Sequence changes in a 66-residue minibinder and their predicted effects on binding

The target was a catechol 2,3-dioxygenase-like lactoylglutathione lyase family enzyme from Bacillales.

Target sequence: MSHSLFNGIHYIRIPVVNLSESVSWYSECLQFTLKFNRGDLAVLSLEEGPLFVLVEADENSRGHFFKNGEPEFSVGLTTSNINRLYNYLVDQDVKVEPIQEDEGHQFFHFYDPNGNKLQVHN

Starting binder sequence: MKRKKKKLTPEEFEKAKEALEEMIENAKNPKDYYDVSFMVEIVEETVDDSEEFREFVKKLLKEKNQ

Computed backbone of the complex, before any changes:
Amino acid sequence: MSHSLFNGIHYIRIPVVNLSESVSWYSECLQFTLKFNRGDLAVLSLEEGPLFVLVEADENSRGHFFKNGEPEFSVGLTTSNINRLYNYLVDQDVKVEPIQEDEGHQFFHFYDPNGNKLQVHN
Amino acid sequence: MKRKKKKLTPEEFEKAKEALEEMIENAKNPKDYYDVSFMVEIVEETVDDSEEFREFVKKLLKEKNQ
């Protein structure tokens, strides 16, 4: 058998408190493409990867997990110019953590308006 | 008084149809068609006449395969 059991990750779902605000933030600030807003969920996308589905959920919901009491990202993004992105997000008043390096790559964490922790790297 | 689940407004439904038209037109890989199927399901949950909606989708897919 030379075929994989699965073909890929179809979509991920990220909980949000206020859908309309989160849709505006992801589409306008982060420039995700809005495919459809159903009112209780919205489907967004980038050029590559799974659909990015925002789902209106309870305030205690998280689009990340915790390890030893600290938030840990579940979603990692890529960018072709991490310094430009970092400066842009700072200018947009996005909550960011300092750029770090790991084996020739740079990464940083940032937070959406719901407090979901995300990572981006080059 | 107990409310039924929320339905799309006519304007929102037209936007949903436009999004589906674009997704089907641009579909190239199997994943793209999985994305279409997902959109059909979530939109269909908000319409009263799912048969009419499915016929609309079938027409688009048939035209795509010409």

All structures and binding effects were computed rather than measured, and may be mistaken.

In round 1, the I42D+V43M variant was expected to bind less tightly than the starting design, which remained the parent sequence (the best design so far). In the binder's second helix, Ile42 and Val43 had both rested against target Phe36, and Ile42 had also met target Arg38 through packing and a backbone hydrogen bond. The variant could not be placed reliably on the target. A carboxylate is costly to bury and methionine needs more room than valine, so either change could have been responsible.

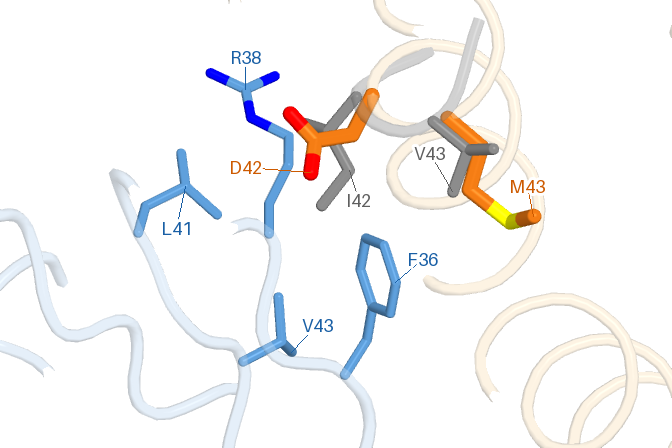
I42D+V43M laid onto the parent's pose, with old side chains in gray, new ones in orange, and target Phe36, Arg38, Leu41 and Val43 in blue. Each close-up shows one of several predicted models, with close polar atoms joined by dashes; a bond that most other predictions lack is treated as absent in the text.

In round 2, the predicted effect of D35T+F38W+I42Y on binding was unfavorable. Binder Asp35 had hydrogen-bonded to target His10, while binder Phe38 had nestled among target Tyr11, Val43, Leu51 and Val53. No dependable binding geometry emerged for the variant. The two enlarged side chains may have crowded the interface, or threonine may have been a poor partner for the histidine.

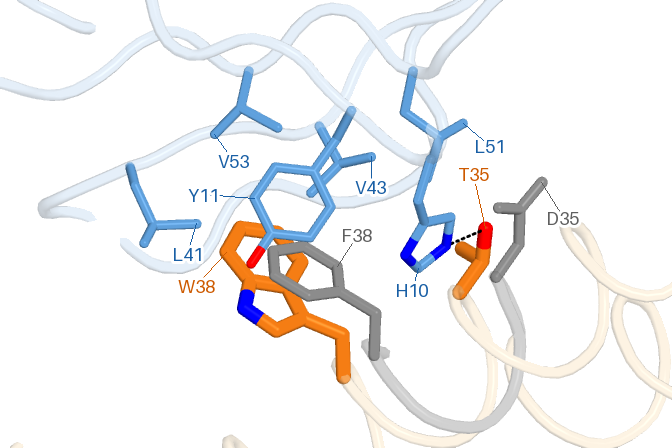
F38W and D35T, with target His10, Tyr11, Val43, Leu51 and Val53.

In round 3, the A16V+D35K+I42Y variant was predicted to bind the target worse. Ala16, in the binder's first helix, had lain against target Phe36, as had binder Ile42. The changes added bulk at both sites and reversed the charge facing target His10. The variant's position on the target was uncertain, and the three effects could not be separated.

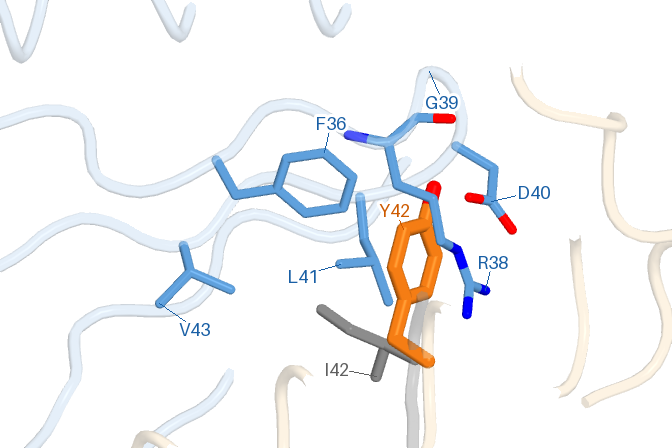
I42Y laid onto the parent's pose, near target Phe36, Arg38 and Leu41.

Round 4 assessed M39I, and the binder outperformed the parent sequence in predicted binding. Like the methionine before it, Ile39 in the second helix packed against target Phe36 and Val43. Since the partners were the same, the gain may have come from a branched, less flexible side chain filling the space with less loss of freedom on binding. The change was carried forward.

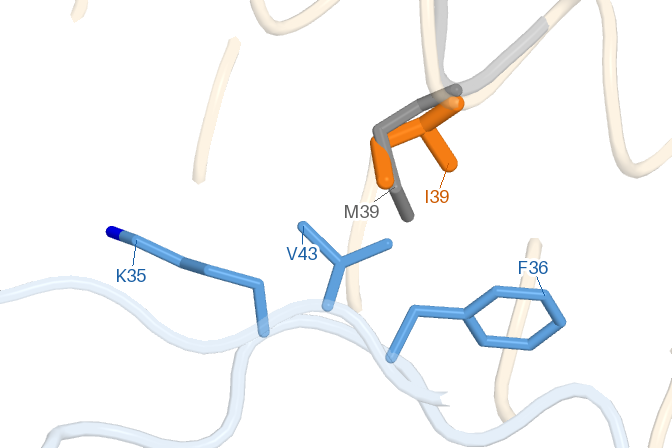
M39I, with target Lys35, Phe36 and Val43.

As for R3N, in round 5, the modelled binder ended up binding about as well as before. Neither arginine nor asparagine made lasting contact with the target from this position in the binder's N-terminal loop, consistent with the lack of effect. The parent sequence kept Arg3.

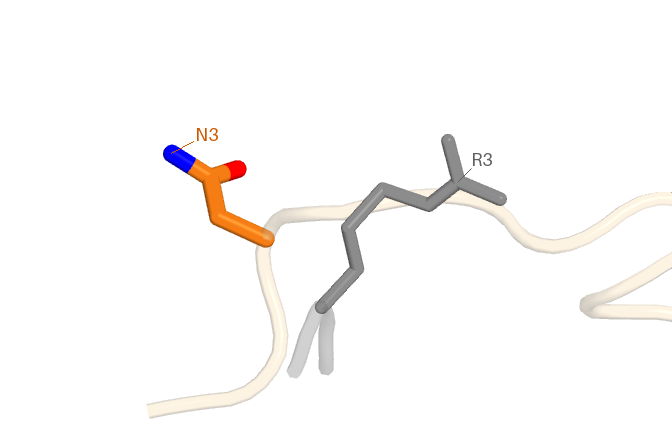
R3N, with the old binder laid onto the new pose and no target residue close enough to draw.

In round 6, the I39F variant was expected to bind far less tightly than the parent sequence. Binder Ile39 had fitted against target Phe36 and Val43, whereas the phenylalanine variant gave no trustworthy complex. Hydrophobicity alone was apparently insufficient, and a rigid ring was probably too broad for a space that accepted methionine and isoleucine.

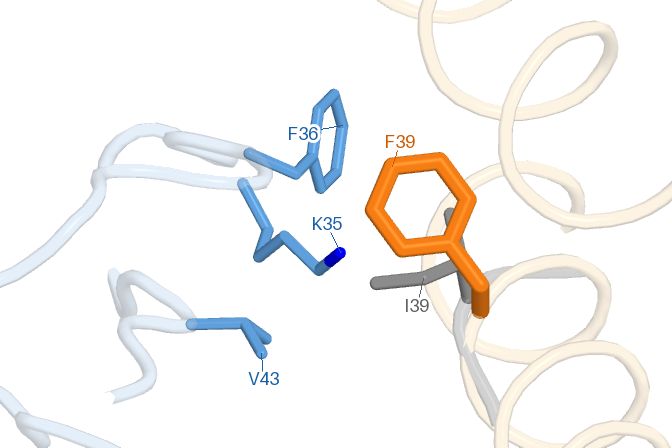
I39F, with target Lys35, Phe36 and Val43.

In round 7, the computed effect of F38N on binding was strongly unfavorable. From the second helix, binder Phe38 had covered the largely nonpolar patch formed by Tyr11, Val43, Leu51 and Val53 on the target's strands. With asparagine there, the binder had no well-defined placement. A small polar amide presumably could not replace the ring's hydrophobic packing.

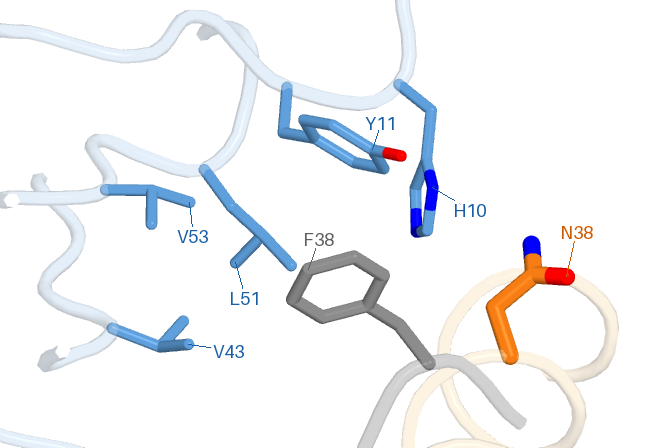
F38N, with target His10, Tyr11, Val43, Leu51 and Val53.

In round 8, the E45K variant was predicted to bind the target worse. Glu45, in the binder's second helix, had formed a salt bridge with target Arg38. The variant's contacts could not be established, but lysine would be expected to turn that attraction into repulsion. The glutamate was retained.

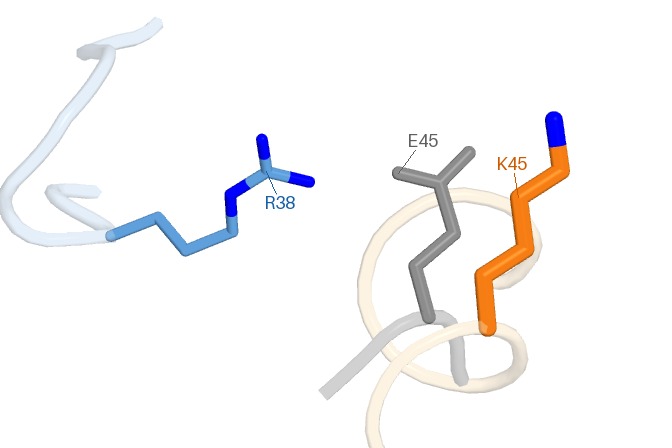
E45K, with target Arg38.

Round 9 assessed A19W, and the modelled binder underperformed the parent sequence. Ala19 in the first helix had only grazed target Lys35, and the tryptophan variant found no convincing arrangement on the target. Such light contact need not have meant spare room, and the large indole may have obstructed the helix's approach.

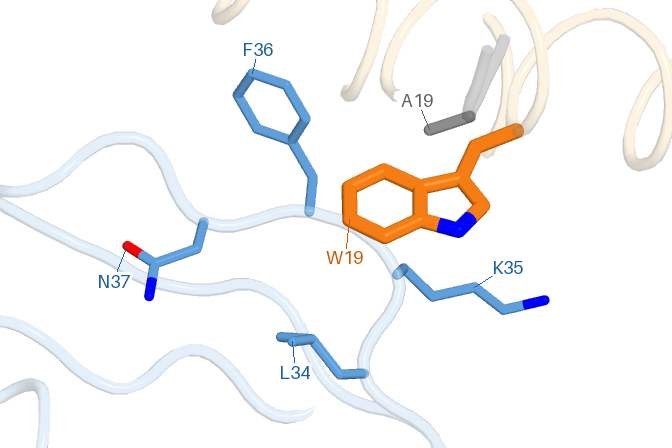
A19W, with target Leu34, Lys35, Phe36 and Asn37.

As for E12Q, in round 10, the binder ended up with better predicted binding. Glu12 in the first helix had brushed target Phe36, and Gln12 extended this faint contact to target Asn37, Arg38 and Gly39. A neutral amide may have been easier than a carboxylate to shield from water beside this loop, although such light contacts offered only a tentative explanation. The variant became the parent sequence.

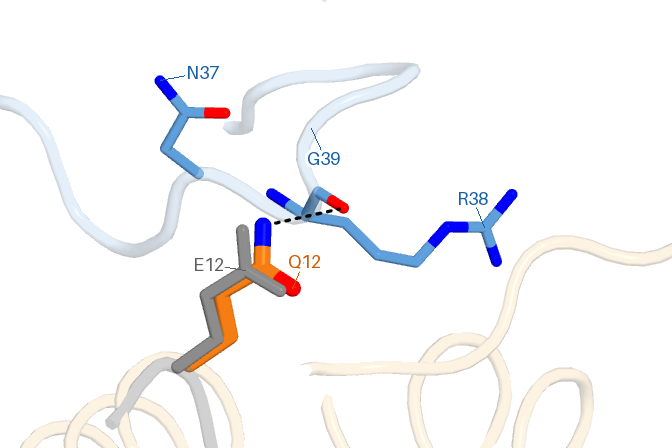
E12Q, with target Asn37, Arg38 and Gly39.

In round 11, the L8W+K15W variant was expected to bind less tightly than the parent sequence. In the binder's N-terminal loop, Leu8 had by then come to lean on target Phe36 and Arg38, but Trp8 reached only Phe36. In the first helix, Trp15 lost the slight contact that Lys15 had made with target Phe36. A backbone hydrogen bond between binder Tyr34 and target His10 also disappeared, suggesting that the added bulk shifted the binder.

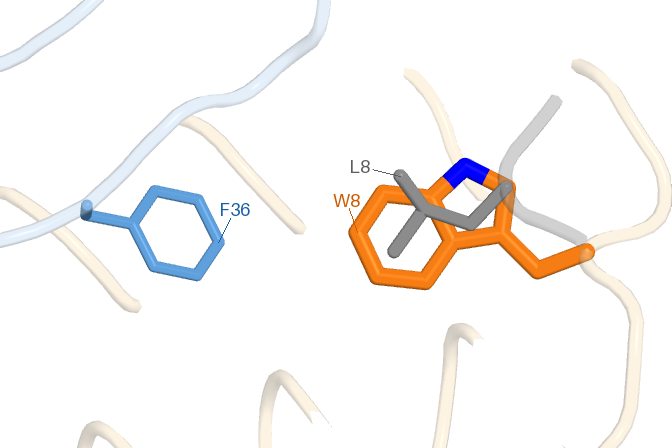
L8W beside target Phe36, with the old binder laid onto the new pose.

In round 12, the predicted effect of I42L on binding was essentially null. Binder Leu42 preserved the packing against target Phe36 and Arg38 and the backbone hydrogen bond to Arg38, and it also reached target Leu41. The two aliphatic isomers seemed interchangeable despite the added contact, and the parent sequence kept Ile42.

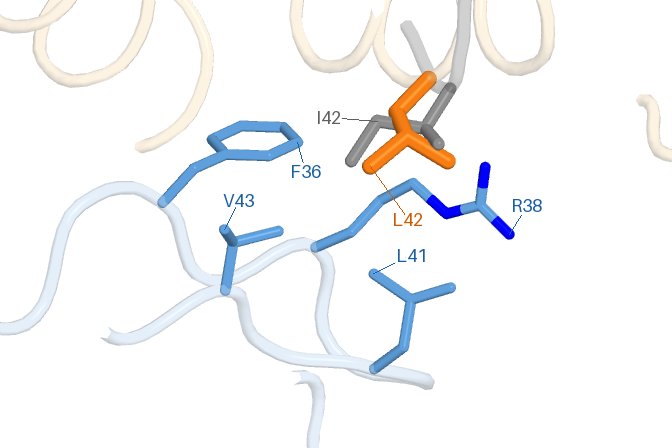
I42L, with target Phe36, Arg38, Leu41 and Val43.

In round 13, the P10K+E55K variant was predicted to bind the target better. Neither position 10 in the binder's first helix nor position 55 in its third held a persistent contact with the target before or after, so the contacts did not explain the gain. An effect on helix stability or overall charge was possible. Both changes entered the parent sequence.

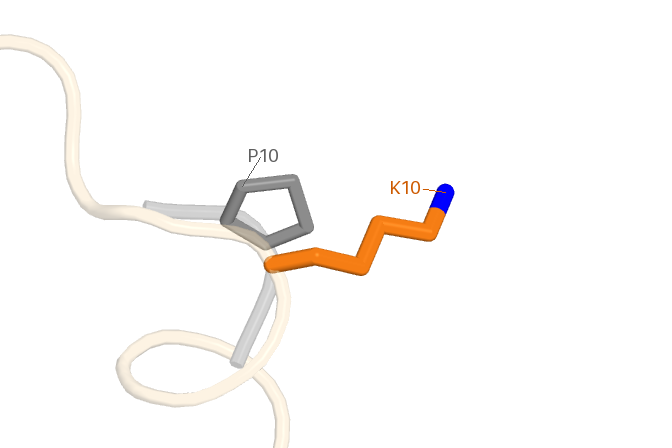
P10K, with no target residue close enough to draw.

Round 14 assessed I39A, and the binder fell far short of the parent sequence in predicted binding. Alanine removed most of the side chain that had contacted target Phe36 and Val43, probably leaving a cavity, and no reliable complex was obtained. Together with the phenylalanine and methionine results, this suggested that binder position 39 needed a nonpolar side chain of intermediate size.

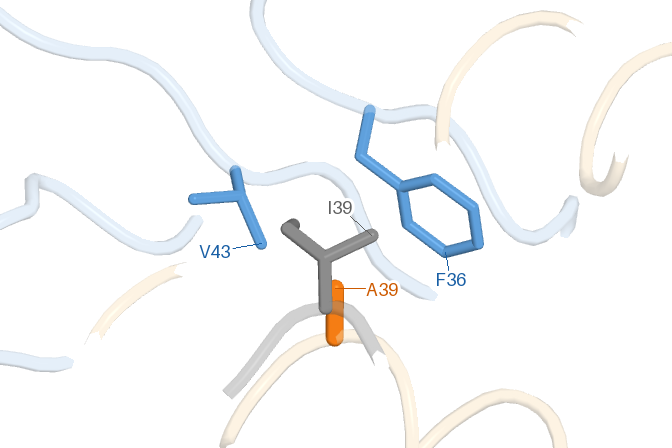
I39A, with target Phe36 and Val43.

As for Q12D+D35N+F38L, in round 15, the modelled binder ended up binding far worse. The changes restored a negative charge at binder position 12, neutralized the aspartate that had hydrogen-bonded to target His10, and removed the ring that had spanned the patch around target Tyr11 and Leu51. How the variant sat on the target was unresolved. Earlier rounds cast suspicion on positions 12 and 38, but no change was isolated.

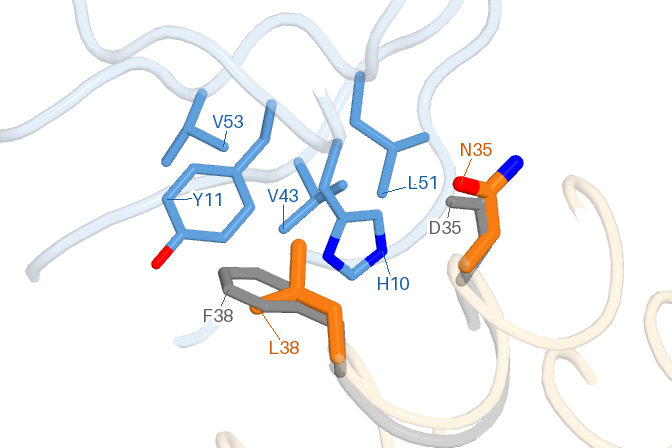
F38L and D35N, with target His10, Tyr11, Val43, Leu51 and Val53.

In round 16, the A19S variant was expected to bind less tightly than the parent sequence. Where binder Ala19 had scarcely reached target Lys35, the serine formed a hydrogen bond to that residue's backbone. In this sequence context, the bond may not have repaid the cost of stripping water from the hydroxyl. The parent sequence was unchanged.

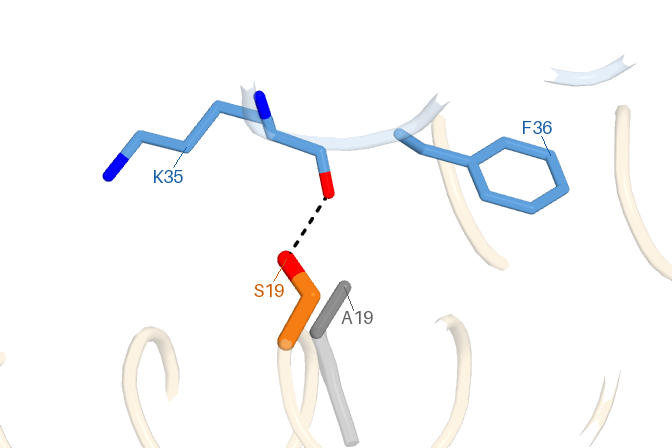
A19S, with target Lys35 and Phe36.

In round 17, the computed effect of K15I on binding was strongly unfavorable. Binder Lys15 had made only glancing contact with target Phe36, and Ile15 had no sustained contact at all, a difference too small to explain the result. Lysine may have supported the first helix or supplied a useful charge, which would also fit the decline seen with L8W+K15W.

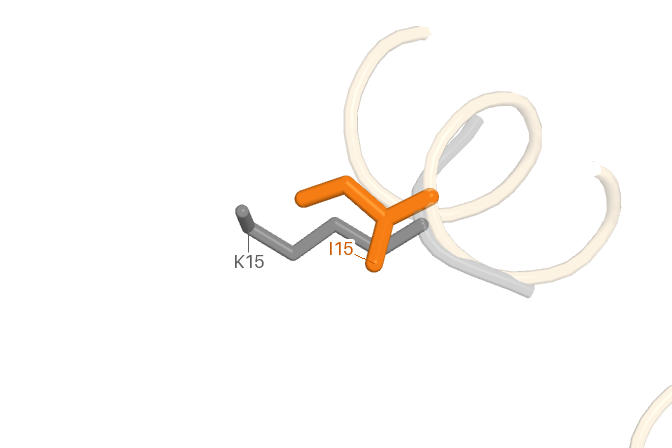
K15I, with no target residue close enough to draw.

In round 18, the Y34Q+I42L+T46R variant was predicted to bind the target better. Along the binder's second helix, Gln34 only skimmed target His10, giving up the tyrosine's packing and backbone hydrogen bond, while Leu42 again reached target Leu41. Binder Arg46 lay against target Arg38, as threonine had, and gained a salt bridge to target Asp40. Elsewhere, binder Met23 lost contact with target Lys35, and binder Lys31 with target Gly49 and Pro50. The salt bridge may have outweighed these losses and the closeness of two arginines, but T46R was not tested alone. All three changes were carried forward.

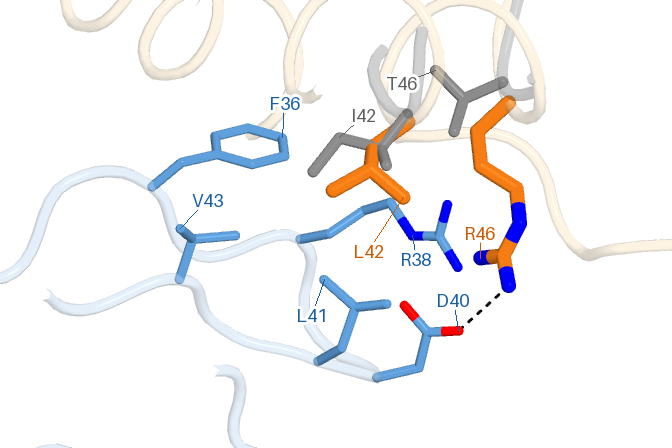
I42L and T46R, with target Phe36, Arg38, Asp40 and Leu41.

Round 19 assessed A19S on the new parent sequence, and the binder outperformed that parent in predicted binding. Ser19 again replaced a marginal contact with a hydrogen bond to the backbone of target Lys35. This time, binder Leu8 gained packing against target Phe36, binder Met23 returned to target Lys35, and binder Lys31 recovered its hydrogen bond to the backbone of target Gly49. The contrast with round 16 suggested that serine paid off where it also helped reseat other parts of the binder. The change was kept.

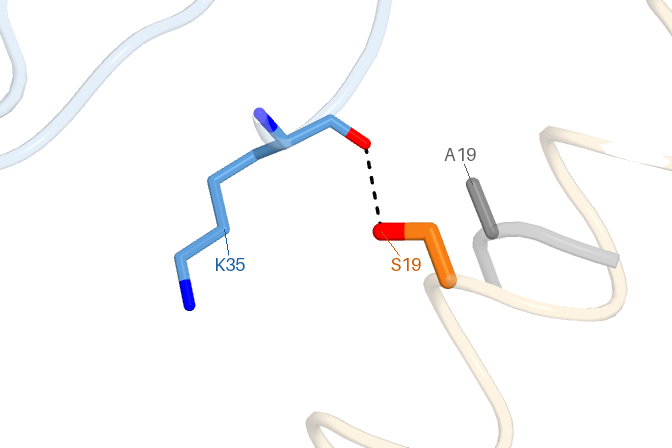
A19S, with target Lys35.

The best design overall carried P10K+E12Q+A19S+Y34Q+M39I+I42L+T46R+E55K and was predicted to bind far better than the starting design, with a confidently modelled interface.

Final binder sequence: MKRKKKKLTKEQFEKAKESLEEMIENAKNPKDYQDVSFIVELVEERVDDSEEFRKFVKKLLKEKNQ

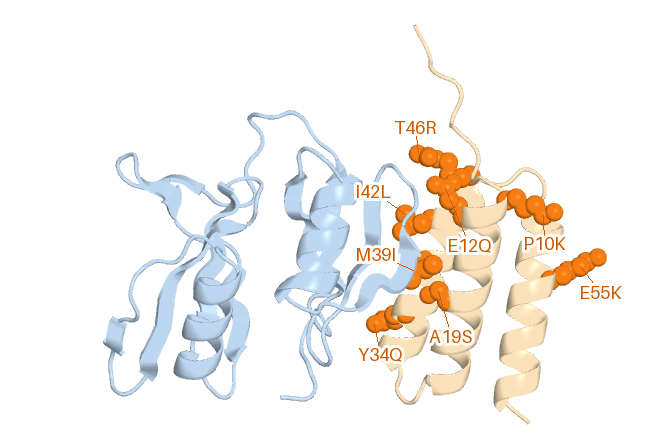
The whole final complex, with the target in pale blue, the binder in pale orange, and side chains that differ from the start as orange spheres.

Taken together, the predictions favored a binder whose second helix laid closely fitted nonpolar side chains across the target's strands. This meant phenylalanine at binder position 38, over target Tyr11, Val43, Leu51 and Val53, and isoleucine at position 39, against target Phe36 and Val43. Either isoleucine or leucine served at position 42, while binder Leu8, Ala16 and Val43 completed the packing around target Phe36.

Around this core, the favored design offered complementary polar groups, with binder Asp35 paired to target His10, binder Glu45 to target Arg38, binder Arg46 to target Asp40, and binder Lys31 to the backbone of target Gly49. In the first helix, the predictions preferred neutral glutamine at position 12, lysine at 15, and a small residue at 19, where the choice between alanine and serine depended on the rest of the sequence. Lysines at positions 10 and 55 were favored as a pair despite lacking stable target contacts.

The predictions disfavored a small polar residue at binder position 38, alanine or a bulky ring at 39, a positive charge at 45, tryptophan at 19, and hydrophobic replacements for Lys15. Variants that replaced binder Asp35, or put aspartate or tyrosine at position 42, also fared worse, although those changes were only tried alongside others.